# Mutating a minibinder against a Neptuniibacter cupredoxin domain-containing protein

The target was a cupredoxin domain-containing protein from Neptuniibacter.

Target sequence: MKKLITTTLLSIVFITPEVIAGGKEHNAHGMQHHNEMMNKHHMSIGQPGKYSEITKTLSINASDQMNFSLSSIELKAGQTIEFVVTNTGQLPHEFVLGTREQIEMHRQEMRDMPDMKHSDNNTLSLKPGETKTLIWKFTSVGDFLAACTLPGHYEAGMITKINVGKSQ

Starting minibinder: MSSRARRRRKIEQLIRILTFLEFADEELDYYRRRYERNGGDKEAAEFYDRVQRVIAELKAEAVRLLREIEASQ

Co-folded model of the target and the binder:
Amino acid sequence: MKKLITTTLLSIVFITPEVIAGGKEHNAHGMQHHNEMMNKHHMSIGQPGKYSEITKTLSINASDQMNFSLSSIELKAGQTIEFVVTNTGQLPHEFVLGTREQIEMHRQEMRDMPDMKHSDNNTLSLKPGETKTLIWKFTSVGDFLAACTLPGHYEAGMITKINVGKSQ
Amino acid sequence: MSSRARRRRKIEQLIRILTFLEFADEELDYYRRRYERNGGDKEAAEFYDRVQRVIAELKAEAVRLLREIEASQ
Repeated sequence: MKKLITTTLLSIVFITPEVIAGGKEHNAHGMQHHNEMMNKHHMSIGQPGKYSEITKTLSINASDQMNFSLSSIELKAGQTIEFVVTNTGQLPHEFVLGTREQIEMHRQEMRDMPDMKHSDNNTLSLKPGETKTLIWKFTSVGDFLAACTLPGHYEAGMITKINVGKSQ
Repeated sequence: MSSRARRRRKIEQLIRILTFLEFADEELDYYRRRYERNGGDKEAAEFYDRVQRVIAELKAEAVRLLREIEASQ
């Protein structure tokens, strides 16, 4: 079983779609590197939002087929979004907002330090069947992601693209 | 949706599943280590069973997707 699946996977990997494949791995060594990533990236995806500021609510399912039910989202700077995320699968999943670089750094930290506590304001951790809400105000124009950063999930492309355009 | 767009989406989903399956052992090890340090053996056993069921379901889905892609050529 395992040998057959491995052979099949290698044969198919030559297809070159938008597989992000995690790019280069960074050998981050713990919480210090996580904090440095947040400090060194001056581009902010925004801040925690207030319930009273919500202008849009999006319902998103995370599935064991390694996808979110929305592959892309288009927003305007200044919007506060309520993400209602449900894990419909049997595996744990995450919903991590960030730039591609921030998410790739977070992914590497999880692989290097599996016991790291995840208390960031931009992250949901979802047990099987769980629904959680993340309220976020997007303050900067740019291209951002929501991703699951668990081993294999990000590499498989468990990503929602978030384009934040000018408000007017 | 066009037939070309549907086929592309199936190919993308197939690649997603197969890429995850290459990491299935790493994910098992990741949660095994977390449970062994912080939890009881019962939770680890239940988690392994869940992951194995997910792997089986994904393999079956990969076979279905491949057949549908071949039929759409």

All structures and binding effects described here were predicted by computation, and none was measured.

## 1. Arg16→Tyr

The predicted effect of Arg16→Tyr on binding was negative. From the binder's first helix, arginine had rested against target Met66, Asn67 and Ala156, whereas tyrosine only grazed target Gln65 and Ala156. Binder Gln13 also lost its hydrogen bond to the target's Gln65 backbone, and binder Val54 came off target Asp64. A rigid ring probably followed this surface less well than a flexible chain. The starting design remained the running best.

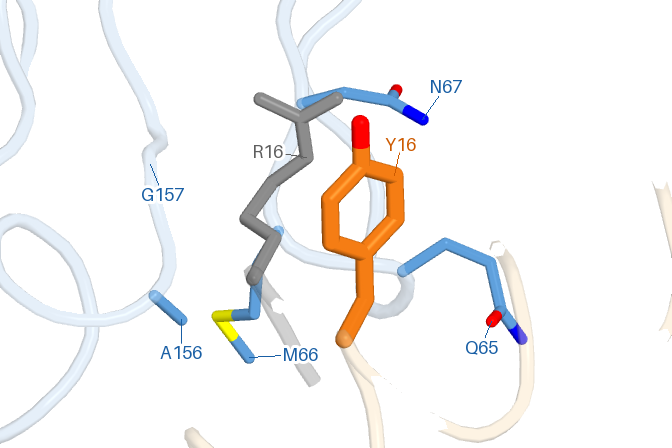
Arg16→Tyr, with the old side chain in gray, the new one in orange, and target residues including Met66, Asn67 and Ala156 in blue. In every panel, a dashed line is a polar contact in that particular model; the text goes by what most predictions agree on, which may be fewer bonds.

## 2. Ile15→Lys and Ile17→Phe

When Ile15→Lys and Ile17→Phe were introduced into the running best, predicted binding was greatly weakened, and both were dropped. In the first helix, Ile15 had made no lasting target contact and Ile17 had only brushed target Gln65. The mutant could not be placed reliably on the target, so the contacts revealed neither the cause nor the mutation responsible.

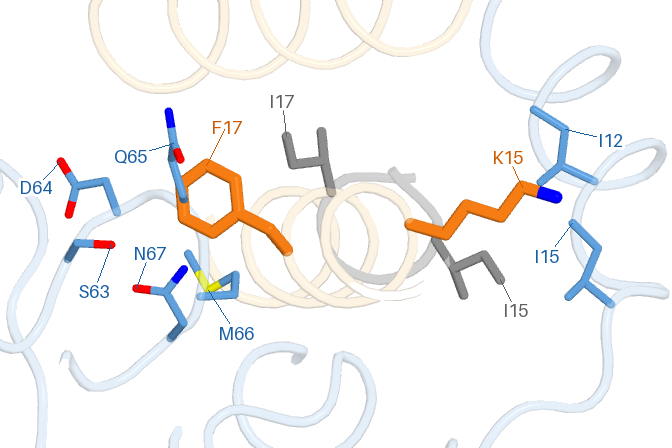
Ile15→Lys and Ile17→Phe laid onto the earlier design's pose, with target residues including Asp64, Gln65 and Met66.

## 3. Arg16→His and Glu61→Ser

Carrying Arg16→His and Glu61→Ser, the binder was predicted to bind much as before. Histidine hydrogen-bonded to the backbone of target Met66 and lay against Ala156 and Gly157, while binder position 61, in the second helix, still only skimmed target Gln65. The pose moved, costing packing against target Met110, Pro151 and His153, so gains and losses may have cancelled. Neither mutation was kept.

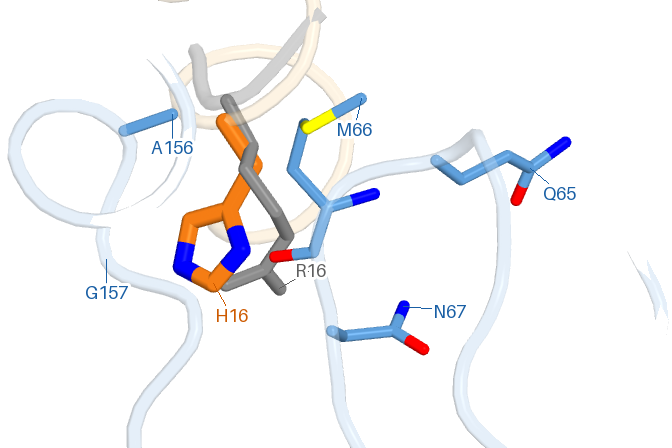
Arg16→His near target Met66, Ala156 and Gly157, with the old binder laid onto the new pose.

## 4. Phe23→Tyr and Arg50→Lys

The computed effect of Phe23→Tyr with Arg50→Lys was positive, and this design became the running best. In the first helix, tyrosine added a hydroxyl while preserving the ring's contacts with target Gly152 and Glu155. In the second, lysine traded arginine's packing against target Gln90 for glancing contacts with Gln90, Leu91 and Pro128.

The binder also shifted, taking its Glu26 off target Pro151 and close to the like-charged target Glu155. These contacts did not explain the gain, and neither mutation could be credited alone.

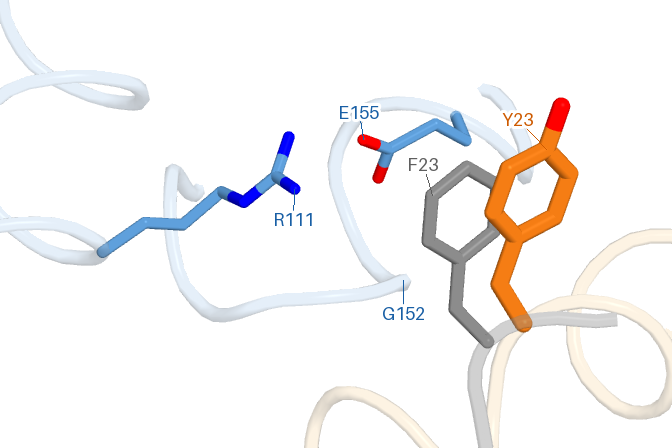
Phe23→Tyr with target Arg111, Gly152 and Glu155.

## 5. Ile55→Val

When Ile55→Val was added, modelled binding improved. This second-helix position had no persistent target contact before or after. Trimming one carbon might have adjusted how the binder's helices fitted together, though that was only a guess. Val55 joined Tyr23 and Lys50 in the running best.

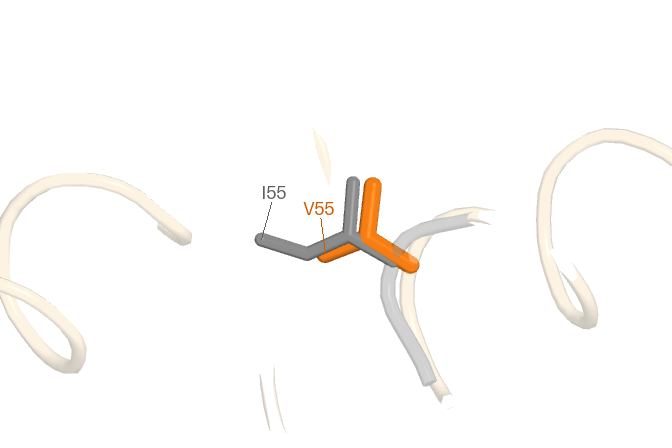
Ile55→Val, with no target residue near enough to be drawn.

## 6. Lys50→Arg

With Lys50→Arg, the binder was expected to bind about as readily as before. The restored arginine hydrogen-bonded to the backbone of target Gln90, where lysine had made only light contact. This suggested that the choice between these two positive side chains mattered little here, and Lys50 stayed.

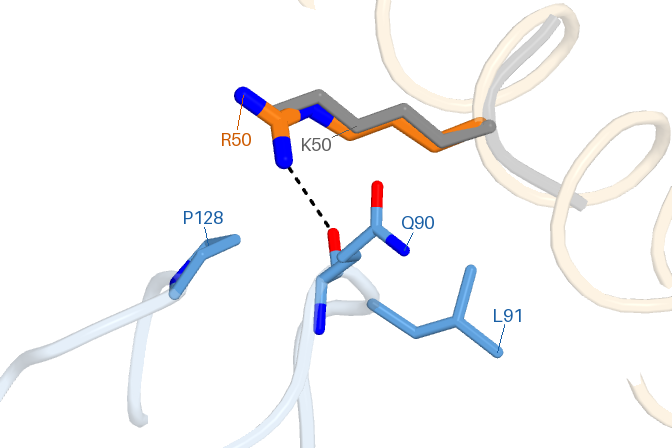
Lys50→Arg with target Gln90, Leu91 and Pro128.

## 7. Glu43→Asp

The effect of Glu43→Asp on predicted binding was neutral. Glutamate in the second helix had formed a salt bridge with target Lys127. Aspartate, equally charged but one carbon shorter, held no regular contact with the target. The bridge therefore seemed to contribute little, as is common for charge pairs exposed to water. Glu43 was retained.

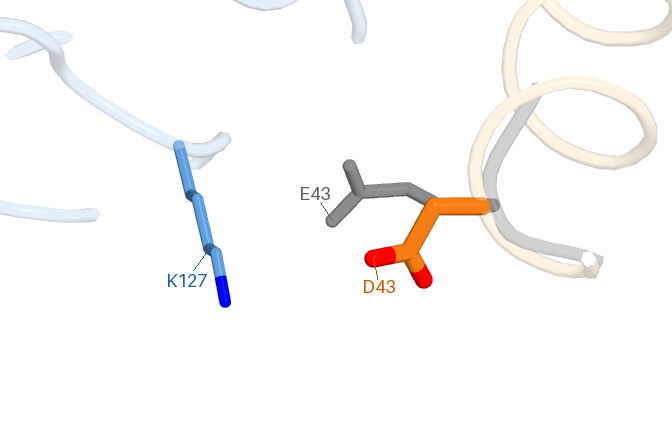
Glu43→Asp with target Lys127.

## 8. Arg16→Phe

When Arg16→Phe went into the running best, computed binding fell sharply, and the mutation was discarded. Arginine had been leaning on target Asn67, but phenylalanine made only faint contacts with target Gln65, Met66, Asn67, Ala156 and Gly157. Taken with the tyrosine and histidine designs, this suggested that a six-membered ring settled poorly among these side-chain amides and backbone groups, whereas a smaller, hydrogen-bonding ring could be accommodated.

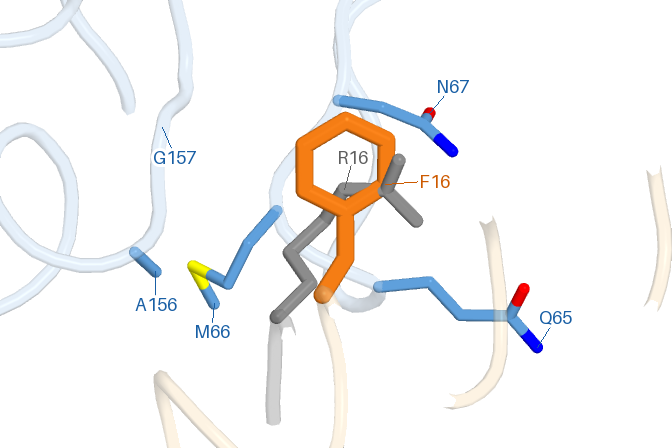
Arg16→Phe with target Gln65, Met66, Asn67, Ala156 and Gly157.

## 9. Asn38→His and Lys50→Arg

Given Asn38→His and Lys50→Arg, the binder showed about the same predicted affinity. Histidine in the first helix preserved asparagine's hydrogen bond to target Asp115 and added packing there, while arginine again bonded to the target's Gln90 backbone. Binder Glu27 slipped off target Pro151. The added contacts brought no net benefit, and the pair was set aside.

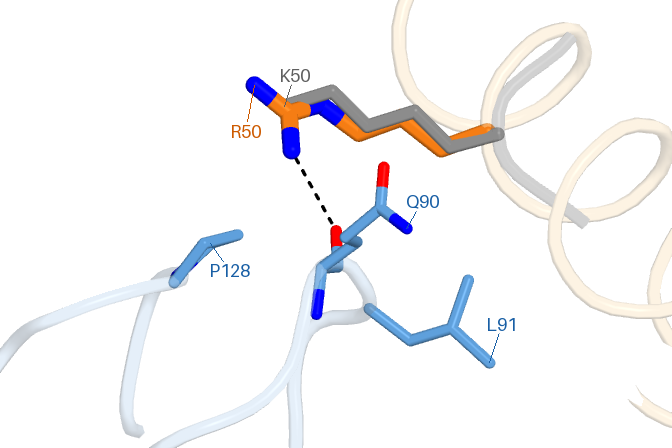
Lys50→Arg beside target Gln90, Leu91 and Pro128.

## 10. Val54→Asn

The modelled effect of Val54→Asn was neutral. Valine in the second helix had sat against target Asp64 and Leu91. Asparagine kept the leucine contact and hydrogen-bonded to the Asp64 backbone, so this partly polar patch apparently suited either chemistry. Binder Tyr31 and Lys50 gained packing against target Pro92 and Gln90, respectively, but the salt bridge to target Lys127 disappeared. Val54 stayed.

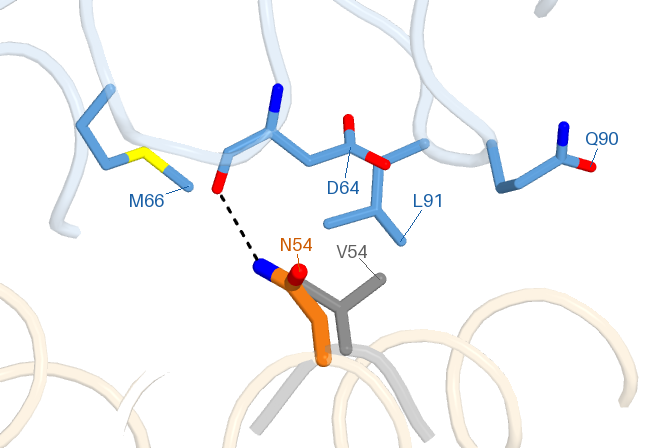
Val54→Asn with target Asp64, Met66, Gln90 and Leu91.

## 11. Arg37→Ala

When Arg37→Ala was introduced, predicted binding was left essentially unchanged. This first-helix arginine had lain against target Pro114 and formed a salt bridge with Asp115, which alanine scarcely reached. Binder Glu27 also lost its packing against target Pro151. Here was another salt bridge that looked dispensable, although Arg37 remained in the running best.

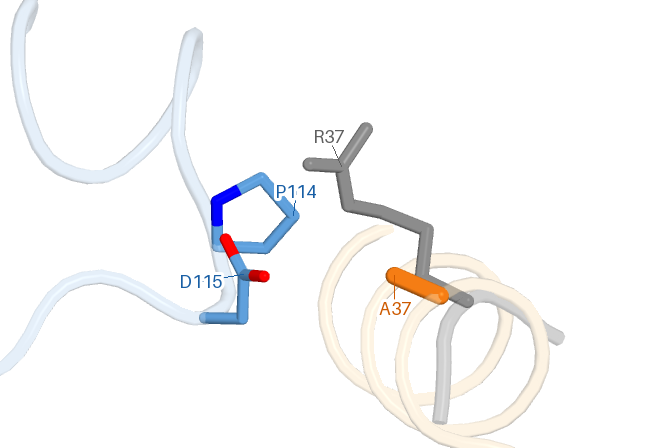
Arg37→Ala with target Pro114 and Asp115.

## 12. Tyr23→Phe and Asn38→Asp

Bearing Tyr23→Phe and Asn38→Asp, the binder was computed to bind much as before, and neither was adopted. Phenylalanine held on to target Glu155 but not Gly152. Aspartate lost the hydrogen bond to target Asp115, plausibly through charge repulsion. Binder Tyr30 left target Leu150, while binder Lys50 settled against target Gln90. The Tyr23 hydroxyl did not appear essential, though the second mutation blurred the comparison.

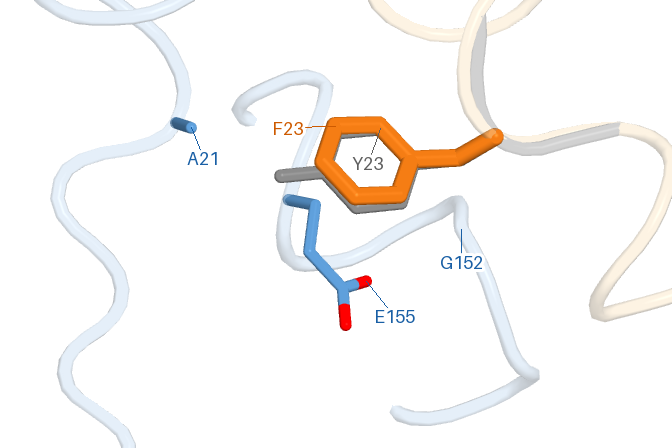
Tyr23→Phe near target Gly152 and Glu155, with the old binder laid onto the new pose.

## 13. Arg16→Lys and Glu27→Arg

The combined effect of Arg16→Lys and Glu27→Arg on predicted binding was negative, so both were dropped. Lysine hydrogen-bonded to target Asn67 and the backbones of Met66 and Gly157. Further along the first helix, Glu27 had nestled against target Pro151 and His153 and hydrogen-bonded to the latter, but arginine found no stable partner.

The pose shifted, and among other changes binder Phe20 gained contact with target Leu91 while binder Tyr30 lost target Met110. The long, positive side chain at position 27 seemed the likelier cause, but it was not tested alone.

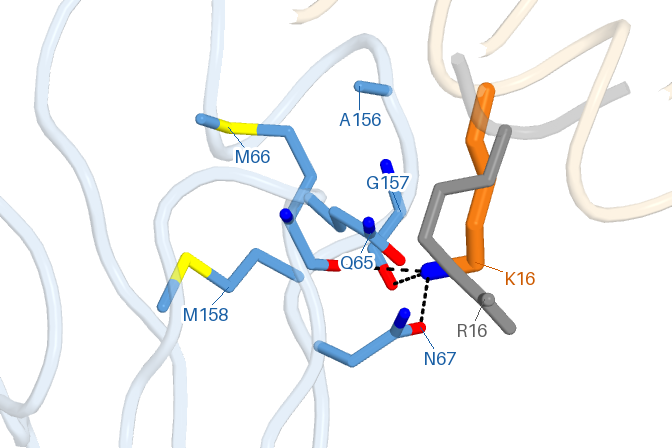
Arg16→Lys with target residues including Met66, Asn67 and Gly157.

## 14. Glu27→Leu and Lys50→Gln

When Glu27→Leu and Lys50→Gln entered the running best, modelled binding hardly moved. Leucine kept the packing against target Pro151 but gave up His153, and glutamine lightly touched target Gln90, Leu91, Pro92 and Pro128. Binder Glu26 returned to target Pro151 and escaped the like charge of target Glu155, which may have offset the lost hydrogen bond. Neither mutation was carried forward.

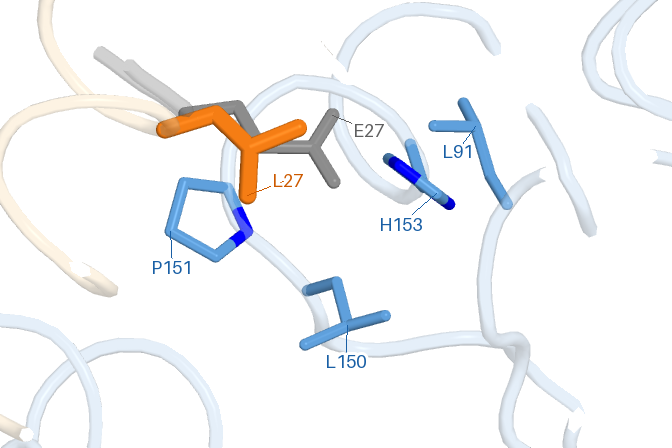
Glu27→Leu with target Leu91, Leu150, Pro151 and His153.

## 15. Arg53→Glu

With Arg53→Glu, the binder was predicted to engage the target about as well as before. Neither side chain at this second-helix position made sustained target contact, which probably explained why reversing the charge was tolerated. Binder Tyr31 picked up packing against target Pro92, but the running best stayed as it was.

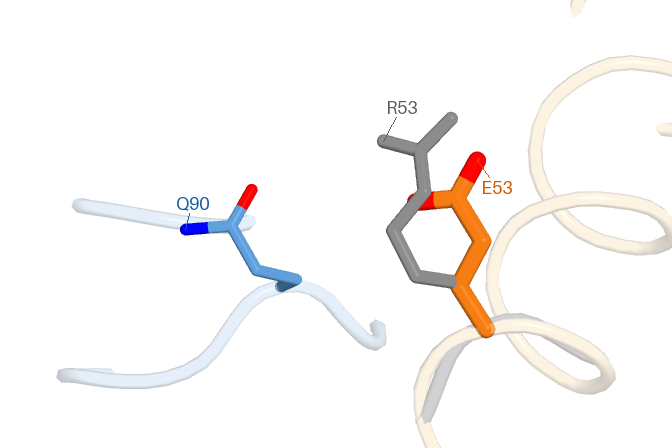
Arg53→Glu with target Gln90.

## 16. Arg37→Tyr

The expected effect of Arg37→Tyr on binding was neutral, and it was not kept. Tyrosine rested against target Asp115, giving up arginine's salt bridge there and its contact with Pro114. Binder Tyr30 also lost its hydrogen bond to the target's Pro114 backbone. As with alanine, position 37 appeared not to need a positive charge.

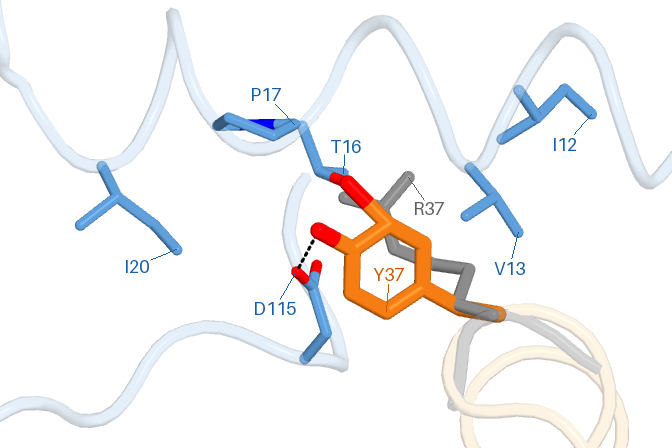
Arg37→Tyr with target residues including Asp115, with the old binder laid onto the new pose.

## What this target wants from a binder

The best overall was design 5, which carried Phe23→Tyr, Arg50→Lys and Ile55→Val. It had a confidently modelled interface and was predicted to bind far better than the start.

Final sequence: MSSRARRRRKIEQLIRILTFLEYADEELDYYRRRYERNGGDKEAAEFYDKVQRVVAELKAEAVRLLREIEASQ

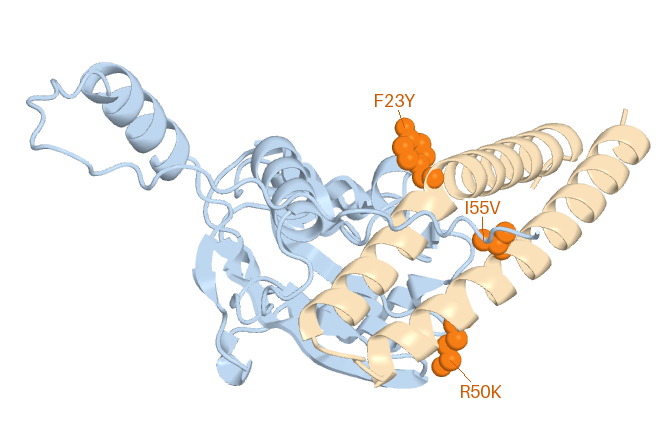
The final complex, with the target in pale blue, the binder in pale orange, and the side chains that differ from the start as orange spheres.

The first helix carried most of the modelled interface. Binder Phe20 lay against target Met66, Gly152 and His153, binder Tyr23 against target Gly152 and Glu155, and binder Tyr30 against target Met110, Pro114, Leu150 and Pro151. Around these rings, binder Gln13, Glu26 and Glu27 made polar contacts with target Gln65, Arg111 and His153, respectively. From the second helix, Phe47, Val51 and Val54 covered the target's Leu91 and Pro92. Several of these positions, including Phe20 and Tyr30, were never mutated, so the case for their side chains rested on contacts alone.

The predictions favor keeping that aromatic and hydrophobic face, with arginine at binder position 16, an aromatic ring at 23, glutamate at 27 and valine at 55, the only mutation that helped on its own. Histidine at 16 and leucine at 27 were tolerated within paired mutations. Positions 37, 38, 43, 50, 53 and 54 accepted the alternatives tried, and individual salt bridges or hydrogen bonds there seemed to count for little. The predictions argue against phenylalanine or tyrosine at 16, against Lys15 combined with Phe17, and against Lys16 combined with Arg27.